# Holding on to a striped sheet: a small binder for a DUF4097 protein

Some protein surfaces offer a binder an obvious greasy pocket. This one offers stripes. The site is an exposed face of β-strands where glutamates alternate with valines and other small residues, edged by turns rich in serine. An oily binder would bury the glutamates' charges without answering them, while a very polar one would waste the valines. The problem is to satisfy both, row after row, with one small protein.

The target is a DUF4097 domain-containing protein from the FCB group of bacteria, and the sequence here may be only one domain of it. Everything below, structures and binding outcomes alike, is computed; nothing has been measured in a lab.

Target sequence: MKLIRLLGLCLVLGVSGAQAKKEVHERVKAPSDGEVEIESIAGSIQVEGWSQKAVEVTGSIGDDLELIVENKGDRTVVLVKYPERRDTRHQHAEISVRVPVASEVYIEAVSADVEGHSLSGPVSVETVSGSVEMDIQSKDADIESVSGDIELRATKAEIQVEAVSGDVEIHLQEGNVDAETVSGDVQVIAAKLQGGDVQSVSGDIAFNVSLAGGCRLDIESHSGDIDLALPSDSSVEIDLEAYSGDLHNRLGADQVGGDGRRELDLRMGSGDGRVEITTFSGDIELRAK

The binder is an 80-residue minibinder with a flexible N-terminal loop and three helices. Helices 1 and 3 lie across the strands, and the loop reaches the sheet's edge near Y106.

Starting binder sequence: MKKHFSFNRPPFKLGRNMRELLKQFFFGEITEKEAWEKFKEYVDKNDDIPDSVLDLLIEIFEKVFKELKAKKKIYEKKRR

The predicted pose of the binder on its target:
Amino acid sequence: MKLIRLLGLCLVLGVSGAQAKKEVHERVKAPSDGEVEIESIAGSIQVEGWSQKAVEVTGSIGDDLELIVENKGDRTVVLVKYPERRDTRHQHAEISVRVPVASEVYIEAVSADVEGHSLSGPVSVETVSGSVEMDIQSKDADIESVSGDIELRATKAEIQVEAVSGDVEIHLQEGNVDAETVSGDVQVIAAKLQGGDVQSVSGDIAFNVSLAGGCRLDIESHSGDIDLALPSDSSVEIDLEAYSGDLHNRLGADQVGGDGRRELDLRMGSGDGRVEITTFSGDIELRAK
Amino acid sequence: MKKHFSFNRPPFKLGRNMRELLKQFFFGEITEKEAWEKFKEYVDKNDDIPDSVLDLLIEIFEKVFKELKAKKKIYEKKRR
């Protein structure tokens, strides 16, 4: 009789070094165009549109955290709940949320990084220090941050961004941009900018855009530099004001007013758009793109 | 777009108020001390802020103050 071999058991145990986490998977039915509200303090939030009438959440969260996914008719709530004890403040949640593509999406985070893809409904993101990266088809996007960097790519949209120190980068095929920051830099790239209002205290502002007919663009900074790149065949009136900064016109537009030092009024083509650029002590540069 | 009732919570109002205070400091309307006093007032009005969120906001406020103080020195040199 052959000797029965002892079963050698080789257990490979996954060991989390600093924090124990648990896998989560929740799914609820949701209307195709309802509201989805997502709240998570720390870690990451990835949101993706899909064709199903459901909200699905998958991911890994700290052991003391609780994932709540609840449909309340037209509104679905995704909440990563922290207990009130202070010893859980270092726990994180890494969640992926699939929502109906036409959903109105609201995201609230503190330090969690936020990504959004393949969304066509309105999007609103509020964070403190987490970065925001959106690549979406939404017609409306509203992003508020204190110190996180913001990168937004959209096709045809009305965009509003408010920040304090994070850098803001906006890529748009067509639409409007309203942005405010204190010390973060702002960059706007658009193929057909319909209008905008961009303000900073000390951040630099750069536009590399082609203007839609009748575009109104207002750019203000106190001490940051402002760069505007336009096609040389643009049709626009451009008014520049600087208290103590330099004005550089490398665009070749006709001067139609101003003293050339504190104020410079320019006209390109038929002048049916309007751009106003104001600074106190920053430099303003106009150039061809 | 409907107002989302839960997303008007204090941390993000504090962020907007922080932006206003930092502007007032930069333009010399208030001192750094006055900005911190006003920030504390906003925090006290919103007593449902978790301690971990408050600690984070304080850290961010300190960081942005440091950045603005450095830029304010540069700006004042350019004015001369």

## The N-terminal loop at the sheet's edge

Is binding better after F7→H and L56→F, or not? In the starting design, F7 in the loop rests against the target's E37, Y106 and E108, while L56 on helix 3 covers V110. The prediction is no real change, so the starting design remains the one to beat. H7 now touches E35 and Y106 and hydrogen-bonds to Y106, and F56 reaches V110 and S111. R9 loses its salt bridge with E39, which may offset those gains.

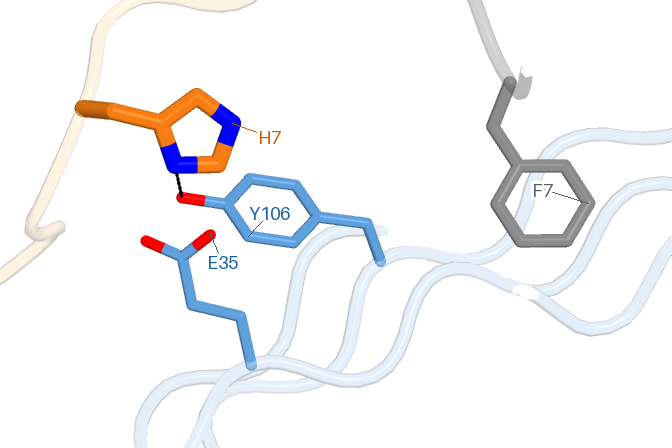
*Close-up of F7→H near the target's E35 and Y106, with the old side chain in gray, the new one in orange and the target's residues in blue; the old binder is laid onto the new pose. Here and below, any dashes link polar atoms that lie close in one sampled model; the text counts only contacts that most of the models share.*

Does a variant with M1→Q, H4→F and D51→L outperform the best design so far? M1 touches the target's P122, H4 hovers near S124 and E126, and D51 on helix 3 forms a salt bridge with R86. Yes, it is predicted to outperform, and all three mutations carry forward. F4 now lies against P122, Q1 has no lasting contact, and L51 only skims E84. The binder also shifts, bringing its P50 onto Y82 and its Y75 onto V201. A greasy ring suits a proline better than a polar one does, but the shift makes it impossible to credit any single mutation.

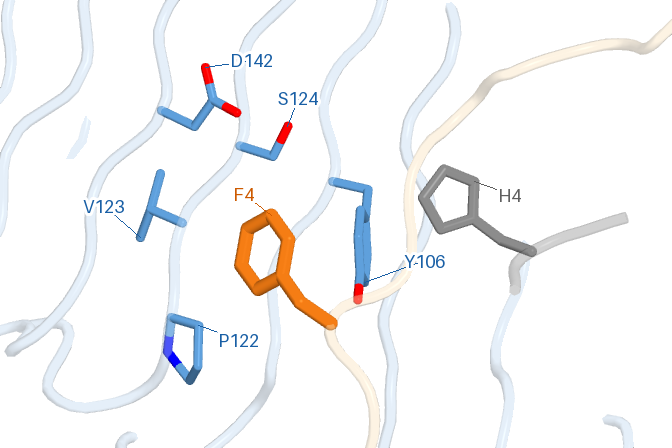
*Close-up of H4→F, with the old binder laid onto the new pose, near the target's Y106, P122, V123, S124 and D142.*

## The charged row of helix 1 and the greasy row of helix 3

How does the variant with F5→E and R19→K fare against the best design so far? F5, in the loop, touches the target's E37. R19, on helix 1, bridges E144 and E162 and lies along A163 and V164. It is expected to fare better, and both mutations are kept. K19 holds both salt bridges and rests on V146 and V164, while E5 touches nothing steadily. Lysine keeps the positive charge this spot seems to want, though the contacts don't show where the gain comes from.

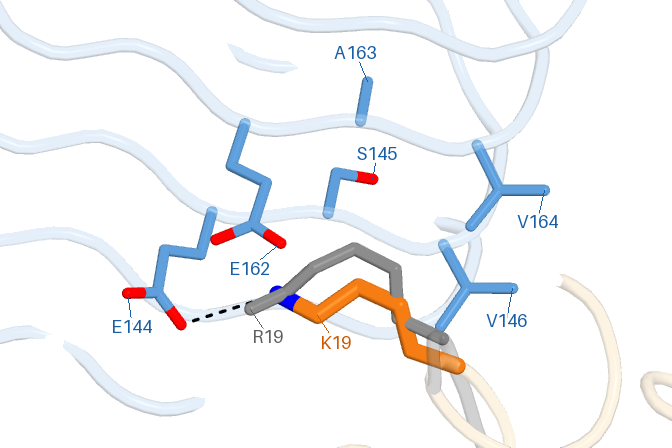
*Close-up of R19→K among the target's E144, S145, V146, E162, A163 and V164.*

Do D47→P and L56→E weaken or strengthen binding? D47 sits in a loop with no steady contact, and L56 lies over the target's V110 and S111. They weaken it, according to the model, and neither is kept. E56 gains a hydrogen bond to S111 but gives up V110. A charged side chain is a poor match for a valine, which probably hurts, although P47 may also play a part.

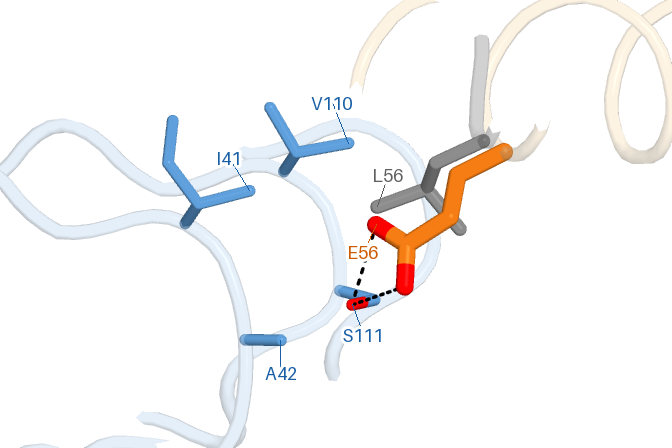
*Close-up of L56→E, with the target's I41, A42, V110 and S111.*

Is the pair W36→F and L57→Y an upgrade? W36, on helix 2, doesn't touch the target, whereas L57 on helix 3 covers V110 and V128. No, it is a predicted downgrade, and the best design so far stands. Y57 keeps V128 but loses V110, and M18 on helix 1 drops its own contact with V128. Tyrosine's polar hydroxyl may suit this greasy stretch less well, but W36→F could be contributing from within the binder.

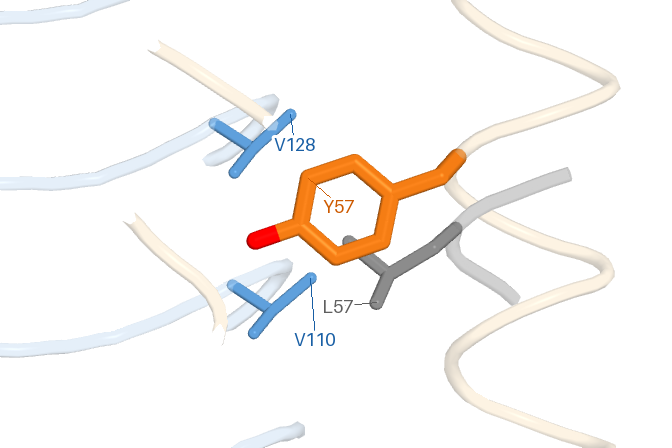
*Close-up of L57→Y against the target's V110 and V128.*

## Where the loop and helix 1 meet the glutamates

Do F7→E and K23→I do anything to binding at all? F7 rests on the target's Y106 and E108. K23, on helix 1, bridges E162 and E180 while lying along V164 and V182. Yes: they are predicted to weaken it badly, and both are dropped. E7 finds no steady partner, I23 keeps only V182, and the whole binder shifts. Removing a positive charge and adding a negative one is a likely double penalty beside so many glutamates, though the two effects can't be separated.

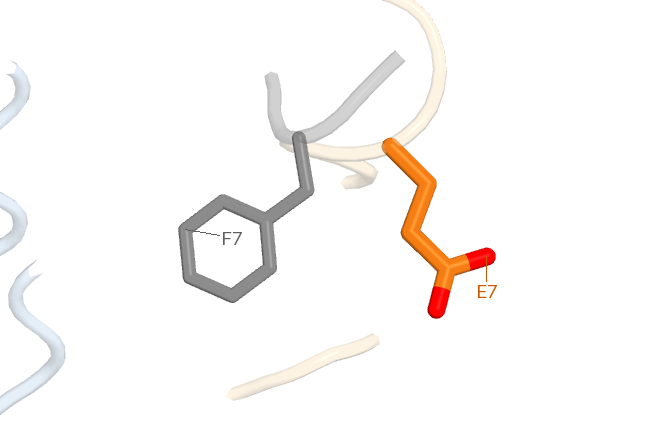
*Close-up of F7→E, with the old binder laid onto the new pose; no target residue lies close enough to be drawn.*

Is binding better after S6→K and K19→H? S6, in the loop, hydrogen-bonds to the target's E37, and K19 bridges E144 and E162. Not by this prediction: it is worse, and the best design so far is unchanged. K6 makes no steady contact, and H19 touches A163 and V164 without either salt bridge. Histidine is mostly uncharged at neutral pH, so it is probably a weak stand-in for lysine between two glutamates.

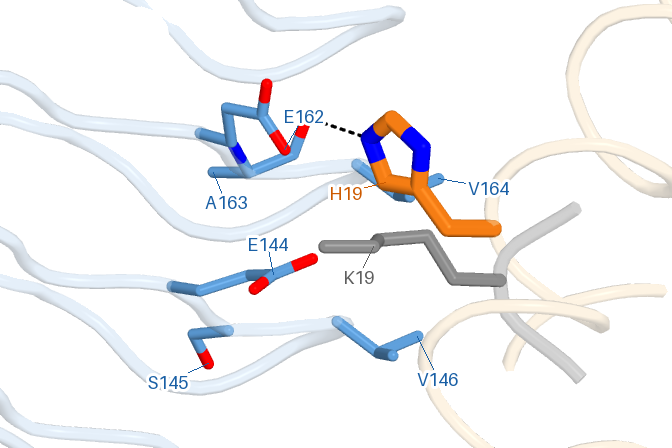
*Close-up of K19→H among the target's E144, S145, V146, E162, A163 and V164.*

Would F12→R, K19→H and S52→Q together outperform the best design so far? F12 on helix 1 covers the target's E39, E108, A109 and V110. K19 holds its two salt bridges, and S52 on helix 3 hydrogen-bonds to T88. No, the variant is predicted to underperform and is set aside. R12 gains a salt bridge with E108, H19's side chain bonds to the backbone of A163, and Q52's does the same to R89. New polar bonds evidently don't make up for what is lost, perhaps including F12's greasy cover, but three mutations and a shifted binder blur the cause.

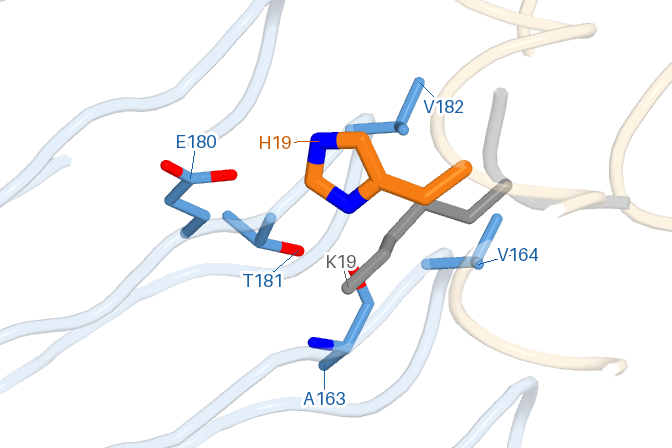
*Close-up of K19→H, with the old binder laid onto the new pose, near the target's A163, V164, E180, T181 and V182.*

## The loop and the far end of helix 3

How does a variant with F4→M, S6→T and Y75→V compare with the best design so far? F4 sits at the edge of the target's S124, S6 bonds to E37, and Y75, near the end of helix 3, covers V201 and H222. It is expected to fare worse, so none of the three is kept. M4 and T6 have no steady contacts, while V75 touches H222 and S223 but leaves V201. The smaller, non-aromatic V75 may cover less of the surface, though the loop changes could matter just as much.

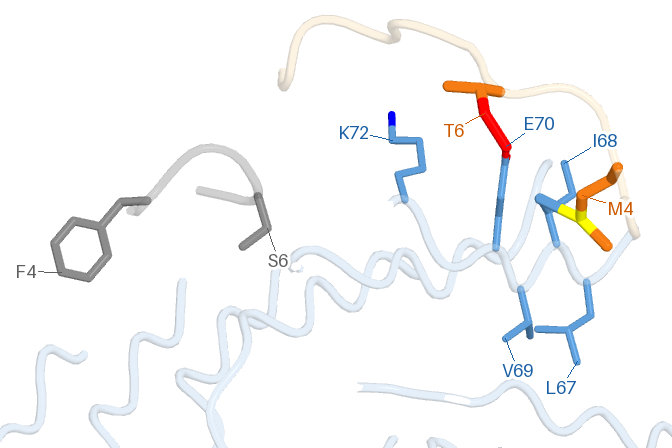
*Close-up of F4→M and S6→T, with the old binder laid onto the new pose, near the target's L67, I68, V69, E70 and K72.*

Do F4→I and L68→E strengthen or weaken binding? F4 is again the residue beside the target's S124, and L68 on helix 3 rests on V164. The model says they weaken it, and the best design so far stays put. I4 ends up near R75. E68 still touches V164 and adds a hydrogen bond to S183, but elsewhere K23 loses its bridge to E162 and L56 leaves V110. A negative charge on a valine, with glutamates nearby, is a plausible culprit.

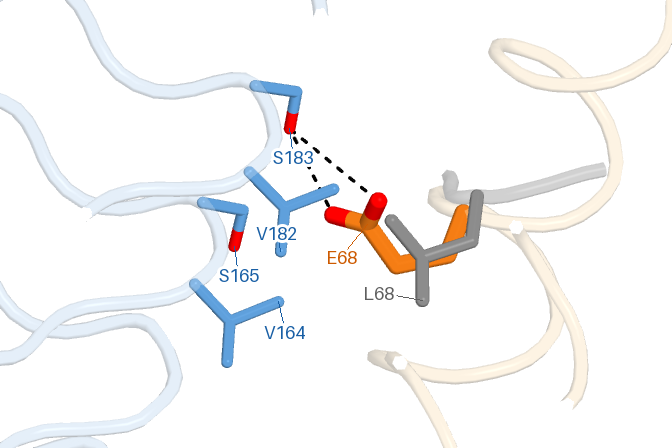
*Close-up of L68→E, with the target's V164, S165, V182 and S183.*

Are F7→Y and K78→L an upgrade? F7 touches the target's Y106 and E108. K78, near the end of helix 3, uses its side chain to hydrogen-bond to the backbone of S223. No, the pair is a predicted downgrade and isn't carried forward. Y7 moves onto V77, and L78 hangs loosely near H222, S223, F280 and S281. Leucine's side chain can't form hydrogen bonds, so that link is gone, but Y7 may share the blame.

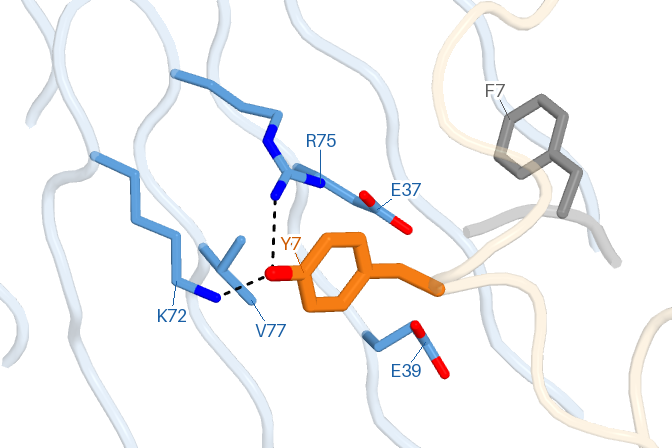
*Close-up of F7→Y, with the old binder laid onto the new pose, near the target's E37, E39, K72, R75 and V77.*

Do P11→I and Y75→H do anything to binding? P11, at the start of helix 1, just reaches the target's V110, and Y75 covers V201 and H222. Yes, they are predicted to strengthen it, and both join the best design so far. I11 settles against I41, a natural greasy match. H75 touches S202 and H222 and hydrogen-bonds to S223. The loop engages more closely too: F4 meets E37, S6 bonds to E108, and F7's backbone bonds to E39. Which mutation matters more is unclear.

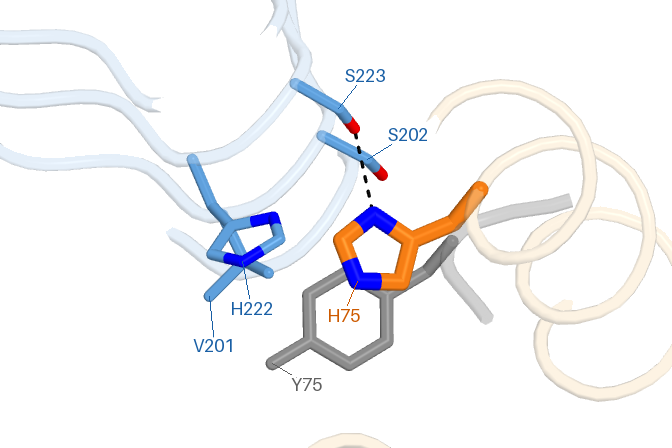
*Close-up of Y75→H, with the target's V201, S202, H222 and S223.*

## The middle and tail of helix 1

Is binding better after M18→I and K23→E, or not? M18 lies on the target's V128, and K23 runs along V164 and V182. Not better; the model has it worse, and both mutations are discarded. I18 loses V128, E23 keeps only V164, and the loop's bonds to E108 and E39 disappear. A negative charge at 23 probably meets repulsion from the surrounding glutamates, while I18 may add a cost of its own.

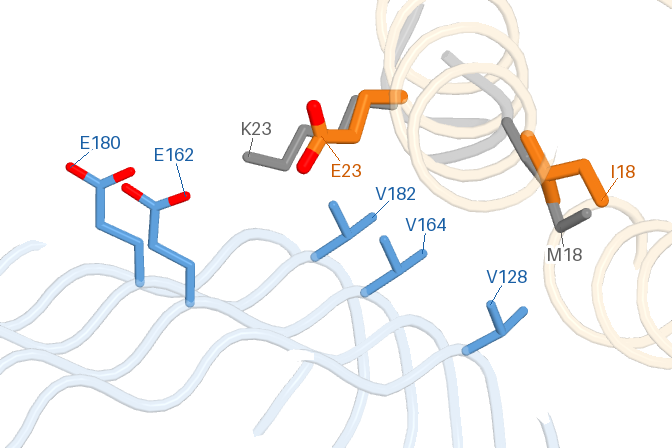
*Close-up of K23→E and M18→I, with the target's V128, E162, V164, E180 and V182.*

Does a variant with F7→L and F27→L outperform the best design so far? F7's backbone bonds to the target's E39 while its ring rests on L79. F27, towards the end of helix 1, covers V201. Yes, the prediction favors it, and both leucines are kept. L7 retains the backbone bond and touches both V77 and L79, and L27 still covers V201. R16 also gains a salt bridge with E108. Leucine is a good greasy partner for valine and leucine, though the gain can't be divided between the two positions.

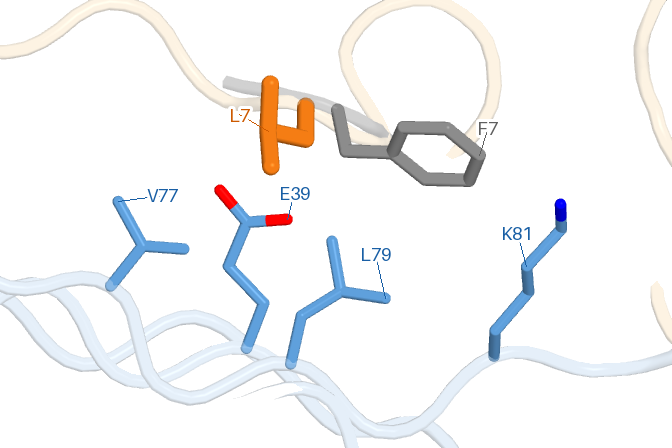
*Close-up of F7→L, with the target's E39, V77, L79 and K81.*

## Helix 3 across the valines

How does the variant with L56→E and H75→Y fare? L56 covers the target's V110 and S111. H75 touches V201, S202 and H222 and hydrogen-bonds to S223. It is predicted to fare worse than the best design so far, which keeps its leucine and histidine. E56 again trades V110 for a hydrogen bond to S111, and Y75 loses the bond to S223. Both losses are plausible causes: a charge placed on a valine, and a polar link given up.

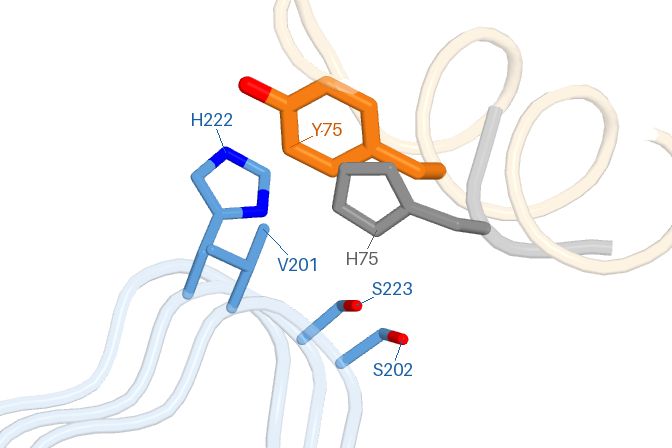
*Close-up of H75→Y, with the target's V201, S202, H222 and S223.*

Do D47→Y and I60→F weaken or strengthen binding? D47 lies at the fringe of the target's E84, and I60 on helix 3 covers V128 and S129. They weaken it, and the predicted drop is large, so neither stays. F60 reaches V110, S111 and S129 but leaves V128, and Y47 touches nothing steadily. Farther away, R16 and K23 lose salt bridges with E108 and E162. The bulkier ring may not fit where isoleucine did, though Y47 could also contribute.

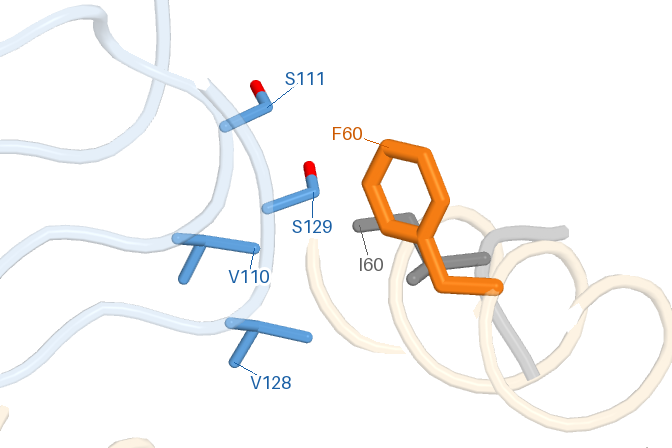
*Close-up of I60→F, with the target's V110, S111, V128 and S129.*

## The loop beside the start of helix 1

Is the combination of K3→F and F12→H an upgrade? K3, in the loop, touches the target's Y106, and F12 covers E39, I41, E108 and A109. No, it is a predicted downgrade, and the best design so far remains in place. F3 spreads over E35, R75 and Y106, yet H12 gives up E39 and I41, and K23 loses its bridge to E162. Histidine is smaller and more polar than phenylalanine, which may explain the lost greasy contact, but K3→F isn't cleared either.

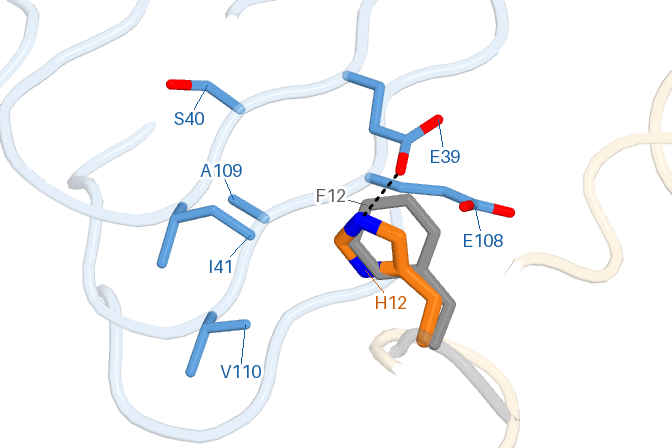
*Close-up of F12→H, with the target's E39, S40, I41, E108, A109 and V110.*

## The complete interface

The overall best is the variant that brought in L7 and L27, on top of the mutations kept before it. It is predicted to bind far better than the starting design, and its modelled interface is confident.

Final binder sequence: QKKFESLNRPIFKLGRNMKELLKQFFLGEITEKEAWEKFKEYVDKNDDIPLSVLDLLIEIFEKVFKELKAKKKIHEKKRR

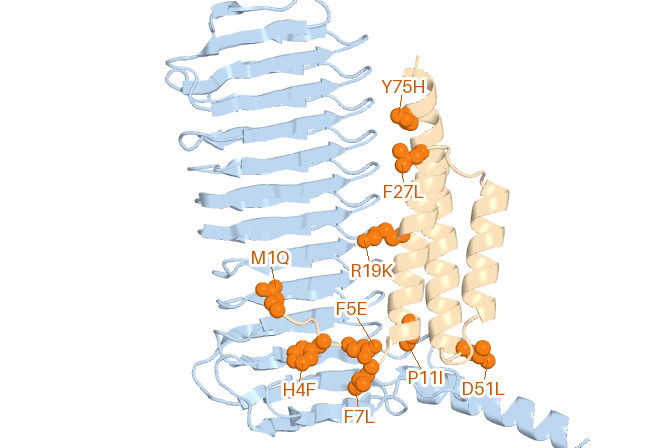
*The whole final complex, with the target in pale blue, the binder in pale orange and the side chains that differ from the start shown as orange spheres.*

## What this target wants from a binder

The predictions favor a binder that answers the stripes in kind. On helix 1, R16, K19 and K23 supply positive charge to the target's glutamates. Position 19 works as arginine or lysine, while both variants with histidine there do worse. At 23, isoleucine and glutamate each appear in a losing variant. R16 was never mutated, so its value is inferred from its contacts alone.

Between the charges, the valines call for greasy side chains. On helix 3, L56, L57, I60, V64 and L68 do this work. The clearest warning is at 56, where glutamate loses in two different pairings, while phenylalanine appears in a variant that breaks even. Tyrosine at 57, phenylalanine at 60 and glutamate at 68 also belong to losing variants, so size and polarity both seem to matter. On helix 1, F12 is best left greasy and aromatic, and I11 makes a good partner for the target's I41.

Position 7 favors leucine: histidine is in a neutral variant, while tyrosine and glutamate are in losing ones. Nearby, phenylalanine at 4 and serine at 6 look better than the replacements tried. At the far end, H75 and K78 suit the serine-rich edge because they can hydrogen-bond there as well as touch it. Histidine at 75 is in a winning variant, and returning to tyrosine is in a losing one.

What to avoid, then, is negative charge facing the glutamates or valines, and any new polar bond bought by giving up greasy cover. Most of these mutations were tested in company, so each position's share remains an inference, and whether the final design truly binds is unknown.